Interviewer: A tryptophan sits in a loop at one end of this site, on a GntR C-terminal domain-containing protein from Streptomyces. The binder is an 88-residue minibinder.

The target sequence is: MRSLFELRSCLEAQASQLAAVRGEPAVFAEFEDHFTRWHDLLRGPAVSDEQVSDYFALIRRFDEAVNKATDNSFLVDAMENLRVHVARVRRMAGHSQSRLEASASEHALIARAISRRDAALALHATHVHLHNSVEHFRHSWRPAERDAPEGQRTTTATETPR

The starting design is: HLTEAEREAIIEEADRLAVEVLRAFNDGASPEEVGALARELRAVEDLGDPDDFLFEDAVVDAALAYDENPGDPESIEELIELAAMLYS

Computed backbone of the complex, before any changes:
Amino acid sequence: MRSLFELRSCLEAQASQLAAVRGEPAVFAEFEDHFTRWHDLLRGPAVSDEQVSDYFALIRRFDEAVNKATDNSFLVDAMENLRVHVARVRRMAGHSQSRLEASASEHALIARAISRRDAALALHATHVHLHNSVEHFRHSWRPAERDAPEGQRTTTATETPR
Amino acid sequence: HLTEAEREAIIEEADRLAVEVLRAFNDGASPEEVGALARELRAVEDLGDPDDFLFEDAVVDAALAYDENPGDPESIEELIELAAMLYS
């Protein structure tokens, strides 16, 4: 498999599992609280660009805390290399508030699992988070339709049964 | 040799094109259009340092495979997964 996502999935799931065994629970209980509050905020009206930036800063701090908690420099190095490349491109991508809302709920569950030293839940919650990221984009993907006026706008193409 | 400013400009253009490839794919652009954007991205990468382009290389490879064989679910799945990395 050539998939960069597959590599990310393996590294992140292992890191969360190790953090649940090796991490400081109080640190991750704080992250759970932060993500829960962000989930509540993101359920409401559209947030500002500054608020979106603050949310991603929270994710970066969480990722750093998870990496540190793994106590495995080879895993940390691999995660940092991948994260630097992706974060650079992510700055230019748009954002979906509904996806950010789901992300906050998913991160809260991961943080809770780590804070409770539940390695199995940390692993599975990470996989659910990654799965949901793919499903969000898969749901929004609009394959070229044979009969639709495709390629003119970013407007939603209507998929028709054939 | 590239100056630091030149290197940064090439990276920024490559990153912009990588987003454009994935957005075009997501919005239902033809495989031919997606492939054309991927070839533009590769041309920009060729001006720079190959060590700078991990994500962008994956986007180019998946998009060119999609253009070559649009019915292959493997290239479609890879493009979906790469887009998901930007929104997670």
């Amino acid at each position: 498999m050539r998939s960069l996502f597959e590599l990310r999935s393996c590294l992140e799931a292992q890191a969360s599992q190790l953090a649940a065994v090796r991490g400081e629970p109080a640190v991750f209980a704080e992250f759970e609280d932060h993500f829960t509050r962000w989930h509540d905020l993101l359920r409401g009206p559209a947030v500002s660009d500054e608020q979106v930036s603050d949310y991603f800063a929270l994710i970066r701090r969480f990722d750093e805390a998870v990496n540190k908690a793994t106590d495995n420099s080879f895993l940390v190095d691999a995660m940092e290399n991948l994260r630097v490349h992706v974060a650079r491109v992510r700055r230019m991508a748009g954002h979906s508030q509904s996806r950010l809302e789901a992300s906050a709920s998913e991160h809260a569950l991961i943080a809770r699992a780590i804070s409770r030293r539940d390695a199995a839940l940390a692993l599975h919650a990470t996989h659910v988070h990654l799965h949901n990221s793919v499903e969000h984009f898969r749901h929004s993907w609009r394959p070229a339709e044979r009969d639709a006026p495709e390629g003119q706008r970013t407007t939603t193409a209507t998929e028709t049964p054939r | 040799h590239l100056t630091e400013a030149e290197r940064e400009a090439i990276i920024e253009e490559a990153d912009r094109l990588a987003v454009e490839v994935l957005r075009a794919f997501n919005d239902g652009a033809s495989p031919e259009e997606v492939g054309a954007l991927a070839r533009e991205l590769r041309a920009v990468e060729d001006l720079g340092d190959p060590d700078d382009f991990l994500f962008e290389d994956a986007v180019v490879d998946a998009a060119l495979a999609y253009d070559e064989n649009p019915g292959d679910p493997e290239s479609i799945e890879e493009l979906i997964e790469l887009a998901a990395m930007l929104y997670s």

How do they meet?

Designer: The binder's first helix touches that tryptophan, the target's Trp141, as well as Arg88 and Met92. Its third helix lies by the target's Leu4 and Val89, and its fourth runs past Phe5, Val134 and Phe137. Every structure and outcome here is a model's prediction, plausible but unverified by measurement.

Interviewer: The first step is A84G. Is a colleague right to expect weaker binding?

Designer: No, it is predicted to bind more strongly. In the fourth helix, Ala84 packs against the target's Ser133 and Val134, whereas glycine makes a backbone hydrogen bond to Ser133. The binder's Met85 and Tyr87 also gain backbone bonds, to the target's Arg8 and Arg99. Removing the methyl group may let the helix settle closer. A84G enters the working design.

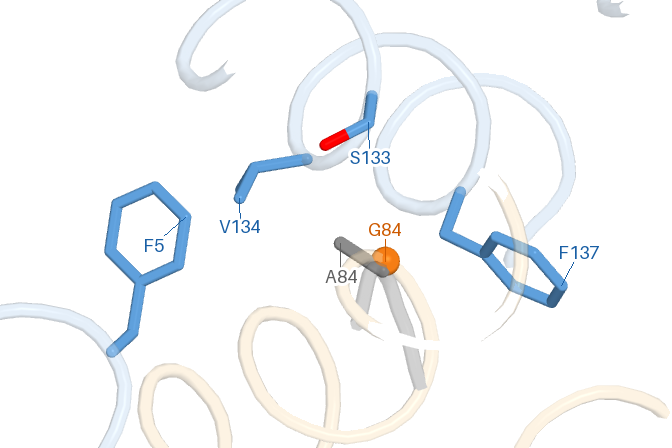
A84G beside the target's Phe5, Ser133, Val134 and Phe137, with the old side chain gray, the new one orange and target residues blue. Dashes in these pictures mark polar contacts in a single prediction; the text follows the consensus of the predictions, so the two can differ.

Interviewer: Does G28Y leave binding better or worse than in the working design?

Designer: Far worse, by prediction, so it is dropped. The binder's loop residue Gly28 makes a backbone-to-backbone hydrogen bond with the target's Arg142. With tyrosine, the model finds no reliable placement for the binder, so its contacts are unknown. Perhaps the loop needs glycine's flexibility or small size.

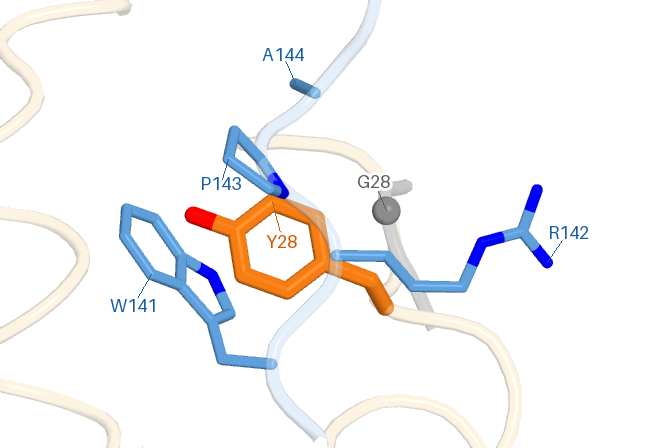
G28Y laid onto the earlier design's pose, near the target's Trp141, Arg142, Pro143 and Ala144.

Interviewer: Is I80L/M85Y favourable or unfavourable?

Designer: Unfavourable in the model, and not kept. Both sit in the fourth helix. Leu80 retains isoleucine's contacts with the target's Phe137, Arg138 and Trp141, but Tyr85 loses methionine's contact with Phe5. The binder's Asn26 and Ser88 also lose hydrogen bonds, to the target's Trp141 and Arg90. A rigid ring may fit less well than flexible methionine, though either mutation could be responsible.

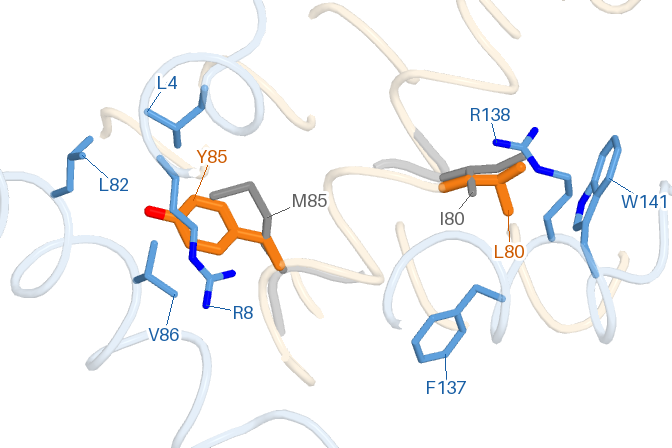
I80L/M85Y with the target's Leu4, Arg8, Val86, Phe137, Arg138 and Trp141.

Interviewer: How would you sort R23N: stronger, weaker or no change?

Designer: No predicted change. Arg23, in the first helix, only grazes the target's Met92, Ala93 and Gly94, and the shorter asparagine makes no lasting contact. There seems to be little to lose here. The working design keeps arginine.

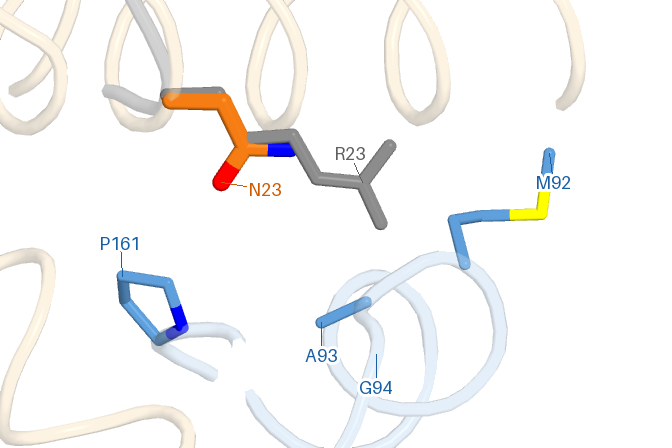
R23N near the target's Met92, Ala93 and Gly94.

Interviewer: Is F55Y harmful or helpful to the complex?

Designer: Neither, as modelled. Phe55, in the third helix, rests on the target's Val89, and tyrosine also reaches His85 and Val86. Either ring apparently covers this patch adequately, and the wider contact brings no clear gain. Phenylalanine stays.

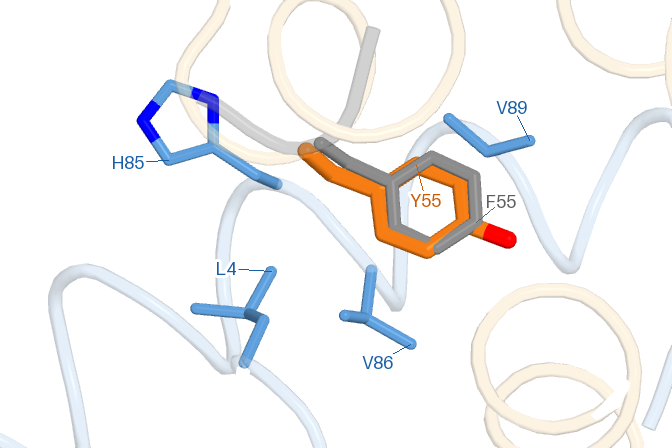
F55Y with the target's Leu4, His85, Val86 and Val89.

Interviewer: Would my colleague be right that I76M/E78D binds more poorly?

Designer: No, predicted binding is comparable. In the fourth helix, Met76 leans on the target's Trp141 just as isoleucine does. Glu78 brushes the target's Arg2, Ser3 and Leu4, and aspartate brushes only Arg2. The binder's Asn26 loses hydrogen bonds to the target's Ser140 and Trp141 at no evident net cost. Neither mutation is retained.

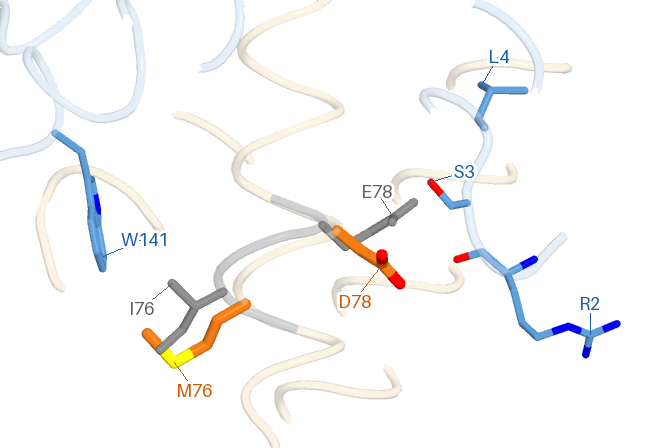
I76M/E78D with the target's Arg2, Ser3, Leu4 and Trp141.

Interviewer: Tell me whether E74F/E81D makes binding better or worse.

Designer: Neither; the predictions are about equal. In the fourth helix, position 74 trades a glancing contact with the target's Arg2 for one with Met1. Asp81 keeps glutamate's packing against the target's Phe5 and Val134, and adds packing and a salt bridge with Arg2. That charge pair may be too exposed to water to add much. The working design is unchanged.

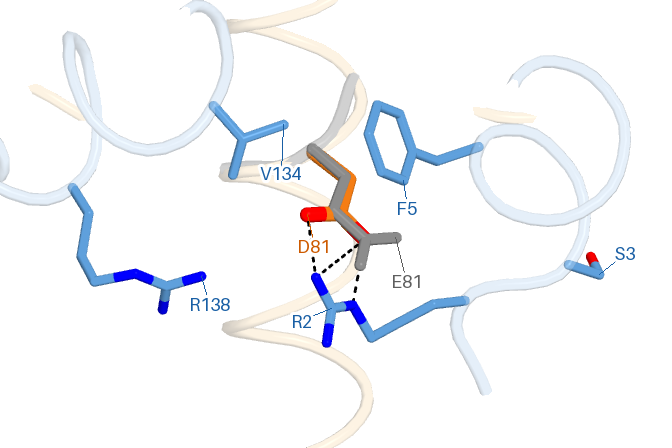
E81D with the target's Arg2, Ser3, Phe5, Val134 and Arg138.

Interviewer: Is E78P favourable or unfavourable?

Designer: It is predicted to be unfavourable and is discarded. Glutamate's light contacts with the target's Arg2, Ser3 and Leu4 give way to a light one with Met1, while the binder's Tyr87 gains packing on the target's Ala93. These contacts hardly explain the loss. Since aspartate appears tolerated here, the likelier cause is proline disturbing the fourth helix, as it cannot donate a backbone hydrogen bond.

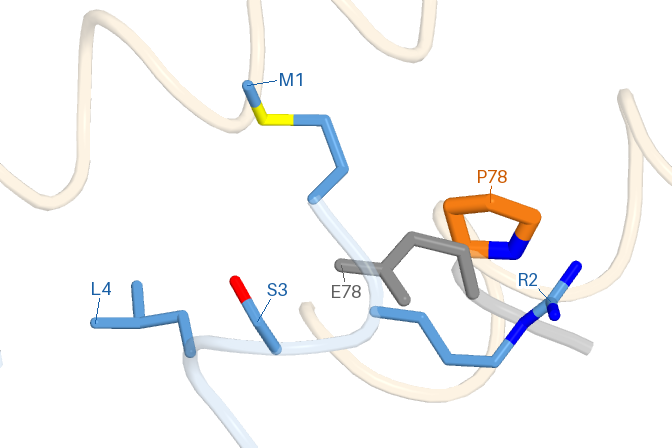
E78P near the target's Met1, Arg2, Ser3 and Leu4.

Interviewer: Where does A83F belong: stronger, weaker or no change?

Designer: Much stronger, according to the model. Ala83, in the fourth helix, already touches the target's Phe137. Phenylalanine keeps that partner and presumably buries far more of its ring than a methyl group can. The binder's Tyr87 gains contact with the target's Ala93, although Asn26 loses its contacts with Phe137 and Trp141, and Leu86 its packing on Arg90. A83F joins the working design.

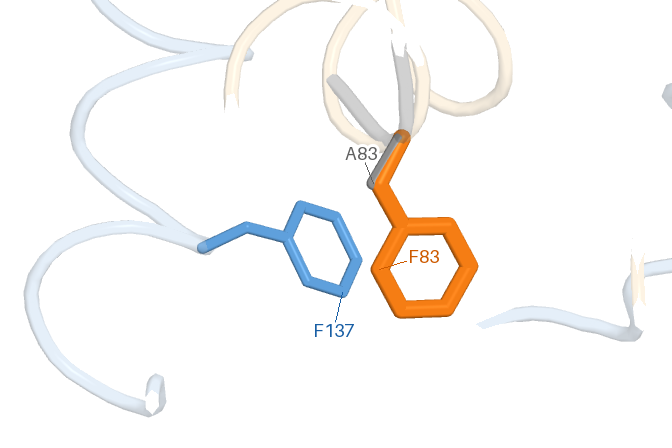
A83F beside the target's Phe137.

Interviewer: Does F25V harm or help the complex?

Designer: It looks neutral in the prediction. Phe25, in the first helix, lies against the target's Trp141, which the smaller valine scarcely reaches. This aromatic contact therefore seems dispensable, possibly because the fourth helix also covers the tryptophan. Phe25 remains.

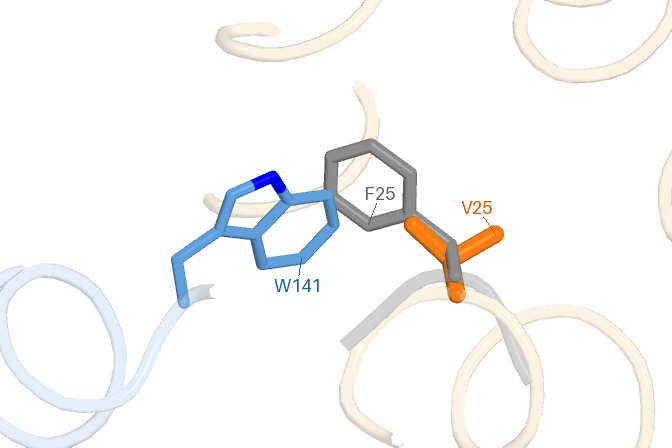
F25V beside the target's Trp141.

Interviewer: My colleague thinks I11F/M85L weakens binding. Is that so?

Designer: Yes, the predicted loss is large, and both are dropped. In the first helix, Phe11 packs against the target's Arg88 as isoleucine does. Leu85 keeps methionine's partners, the target's Leu4, Phe5 and Arg8. Only the contact between the binder's Leu54 and the target's Leu82 disappears, which explains little. Branched leucine might fit poorly, or the new ring might crowd its neighbours.

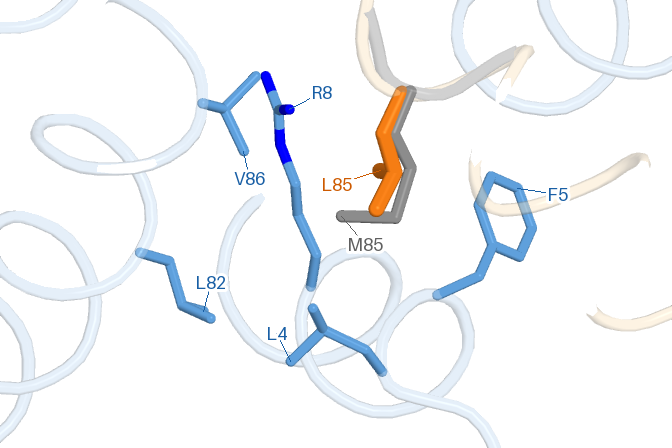
M85L with the target's Leu4, Phe5, Arg8, Leu82 and Val86.

Interviewer: Does E81K leave binding better or worse?

Designer: About the same, as computed. Lysine packs against the target's Phe5 and Val134 just as glutamate does. The binder's Glu74 and Glu78 pick up contacts with the target's Met1, and Leu54 with Leu4. With the aspartate result, this suggests that position 81 contributes through its carbon chain more than its charge. Glutamate stays.

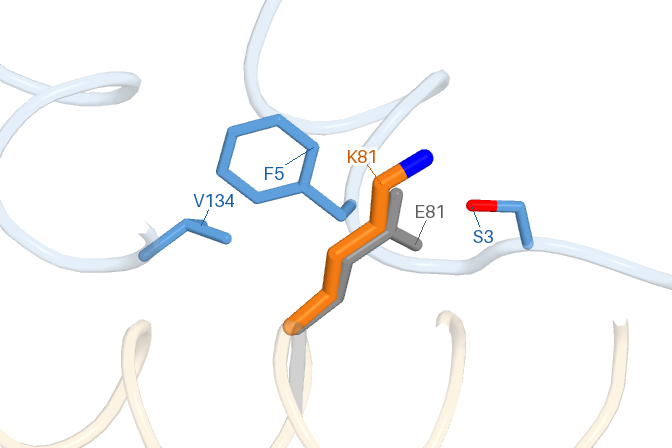
E81K with the target's Ser3, Phe5 and Val134.

Interviewer: State whether D52G is favourable or unfavourable.

Designer: The prediction is unfavourable, so aspartate stays. Asp52, in the loop before the third helix, makes backbone hydrogen bonds to the target's His85 and Arg88. Glycine keeps only the Arg88 bond, although the binder's Ile80 regains packing on the target's Phe137. Glycine may loosen a loop that aspartate holds in shape.

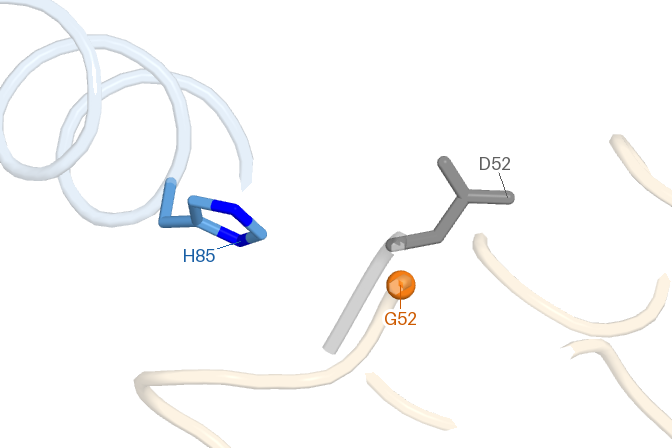
D52G near the target's His85.

Interviewer: Sort E56D/I80F: stronger, weaker or no change?

Designer: Stronger, in the model. Asp56, in the third helix, preserves glutamate's salt bridge with the target's Arg88. Ile80 here touches the target's Arg138 and Trp141, and phenylalanine adds Phe137, so a larger ring plausibly fills this aromatic patch better. The mutations come together, however, so neither can take the credit.

Other contacts shift too. The binder's Asn26, Leu54 and Leu86 gain packing on the target's Phe137, Leu4 and Arg90 respectively, while Asp15 loses packing on Arg88 and Leu54 on Leu82. Asp52 loses its His85 bond, so that bond alone is unlikely to explain the previous step. Both mutations enter the working design.

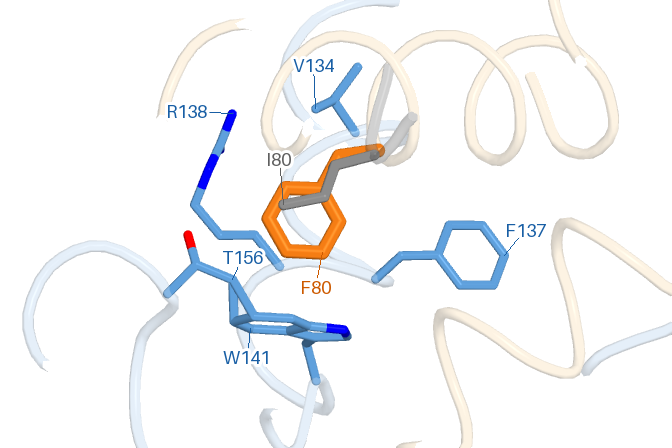
I80F with the target's Val134, Phe137, Arg138 and Trp141.

Interviewer: Is I11V/G71L harmful or helpful?

Designer: Roughly neutral, by prediction. Val11 still rests on the target's Arg88, and loop position 71 has no persistent target contact as glycine or leucine. The binder's Asn26 slips off the target's Phe137 without apparent cost. Neither mutation is kept.

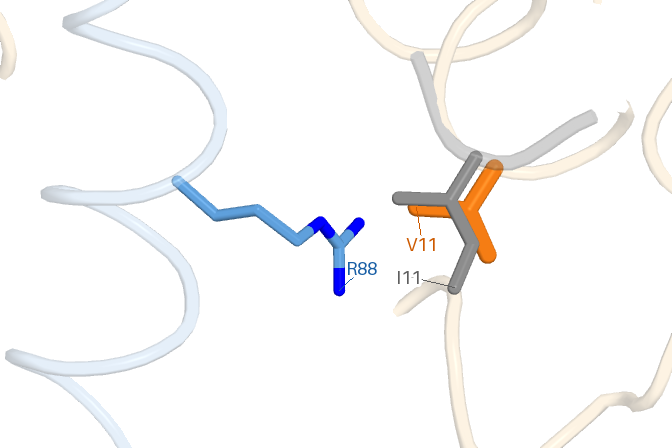
I11V beside the target's Arg88.

Interviewer: Which design is best overall?

Designer: The one carrying E56D/I80F/A83F/A84G. It is predicted to bind far better than the start, with a confidently modelled interface.

Its sequence is: HLTEAEREAIIEEADRLAVEVLRAFNDGASPEEVGALARELRAVEDLGDPDDFLFDDAVVDAALAYDENPGDPESIEELFELFGMLYS

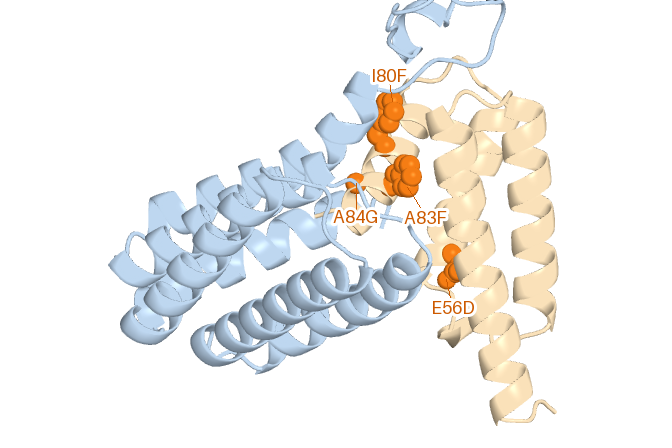
The final complex, with the target pale blue, the binder pale orange and side chains that differ from the start as orange spheres.

Interviewer: What does this target want from a binder?

Designer: The predictions favour a close-fitting fourth helix, with phenylalanine at 83 against the target's Phe137 and glycine at 84 beside Ser133. They also favour Phe80, against the target's Phe137, Arg138 and Trp141, together with Asp56. Methionine is the safest choice at 85, among the target's Leu4, Phe5 and Arg8, though both replacements come with other mutations.

Across the interface, the best design offers an aromatic ring at 55 to the target's Val89, and acidic side chains at 15 and 56 to Arg88. Binder positions 23 and 25 appear tolerant, as does the charge at 81. The predictions argue against tyrosine at 28, glycine at 52, proline at 78, and the pairs I80L/M85Y and I11F/M85L.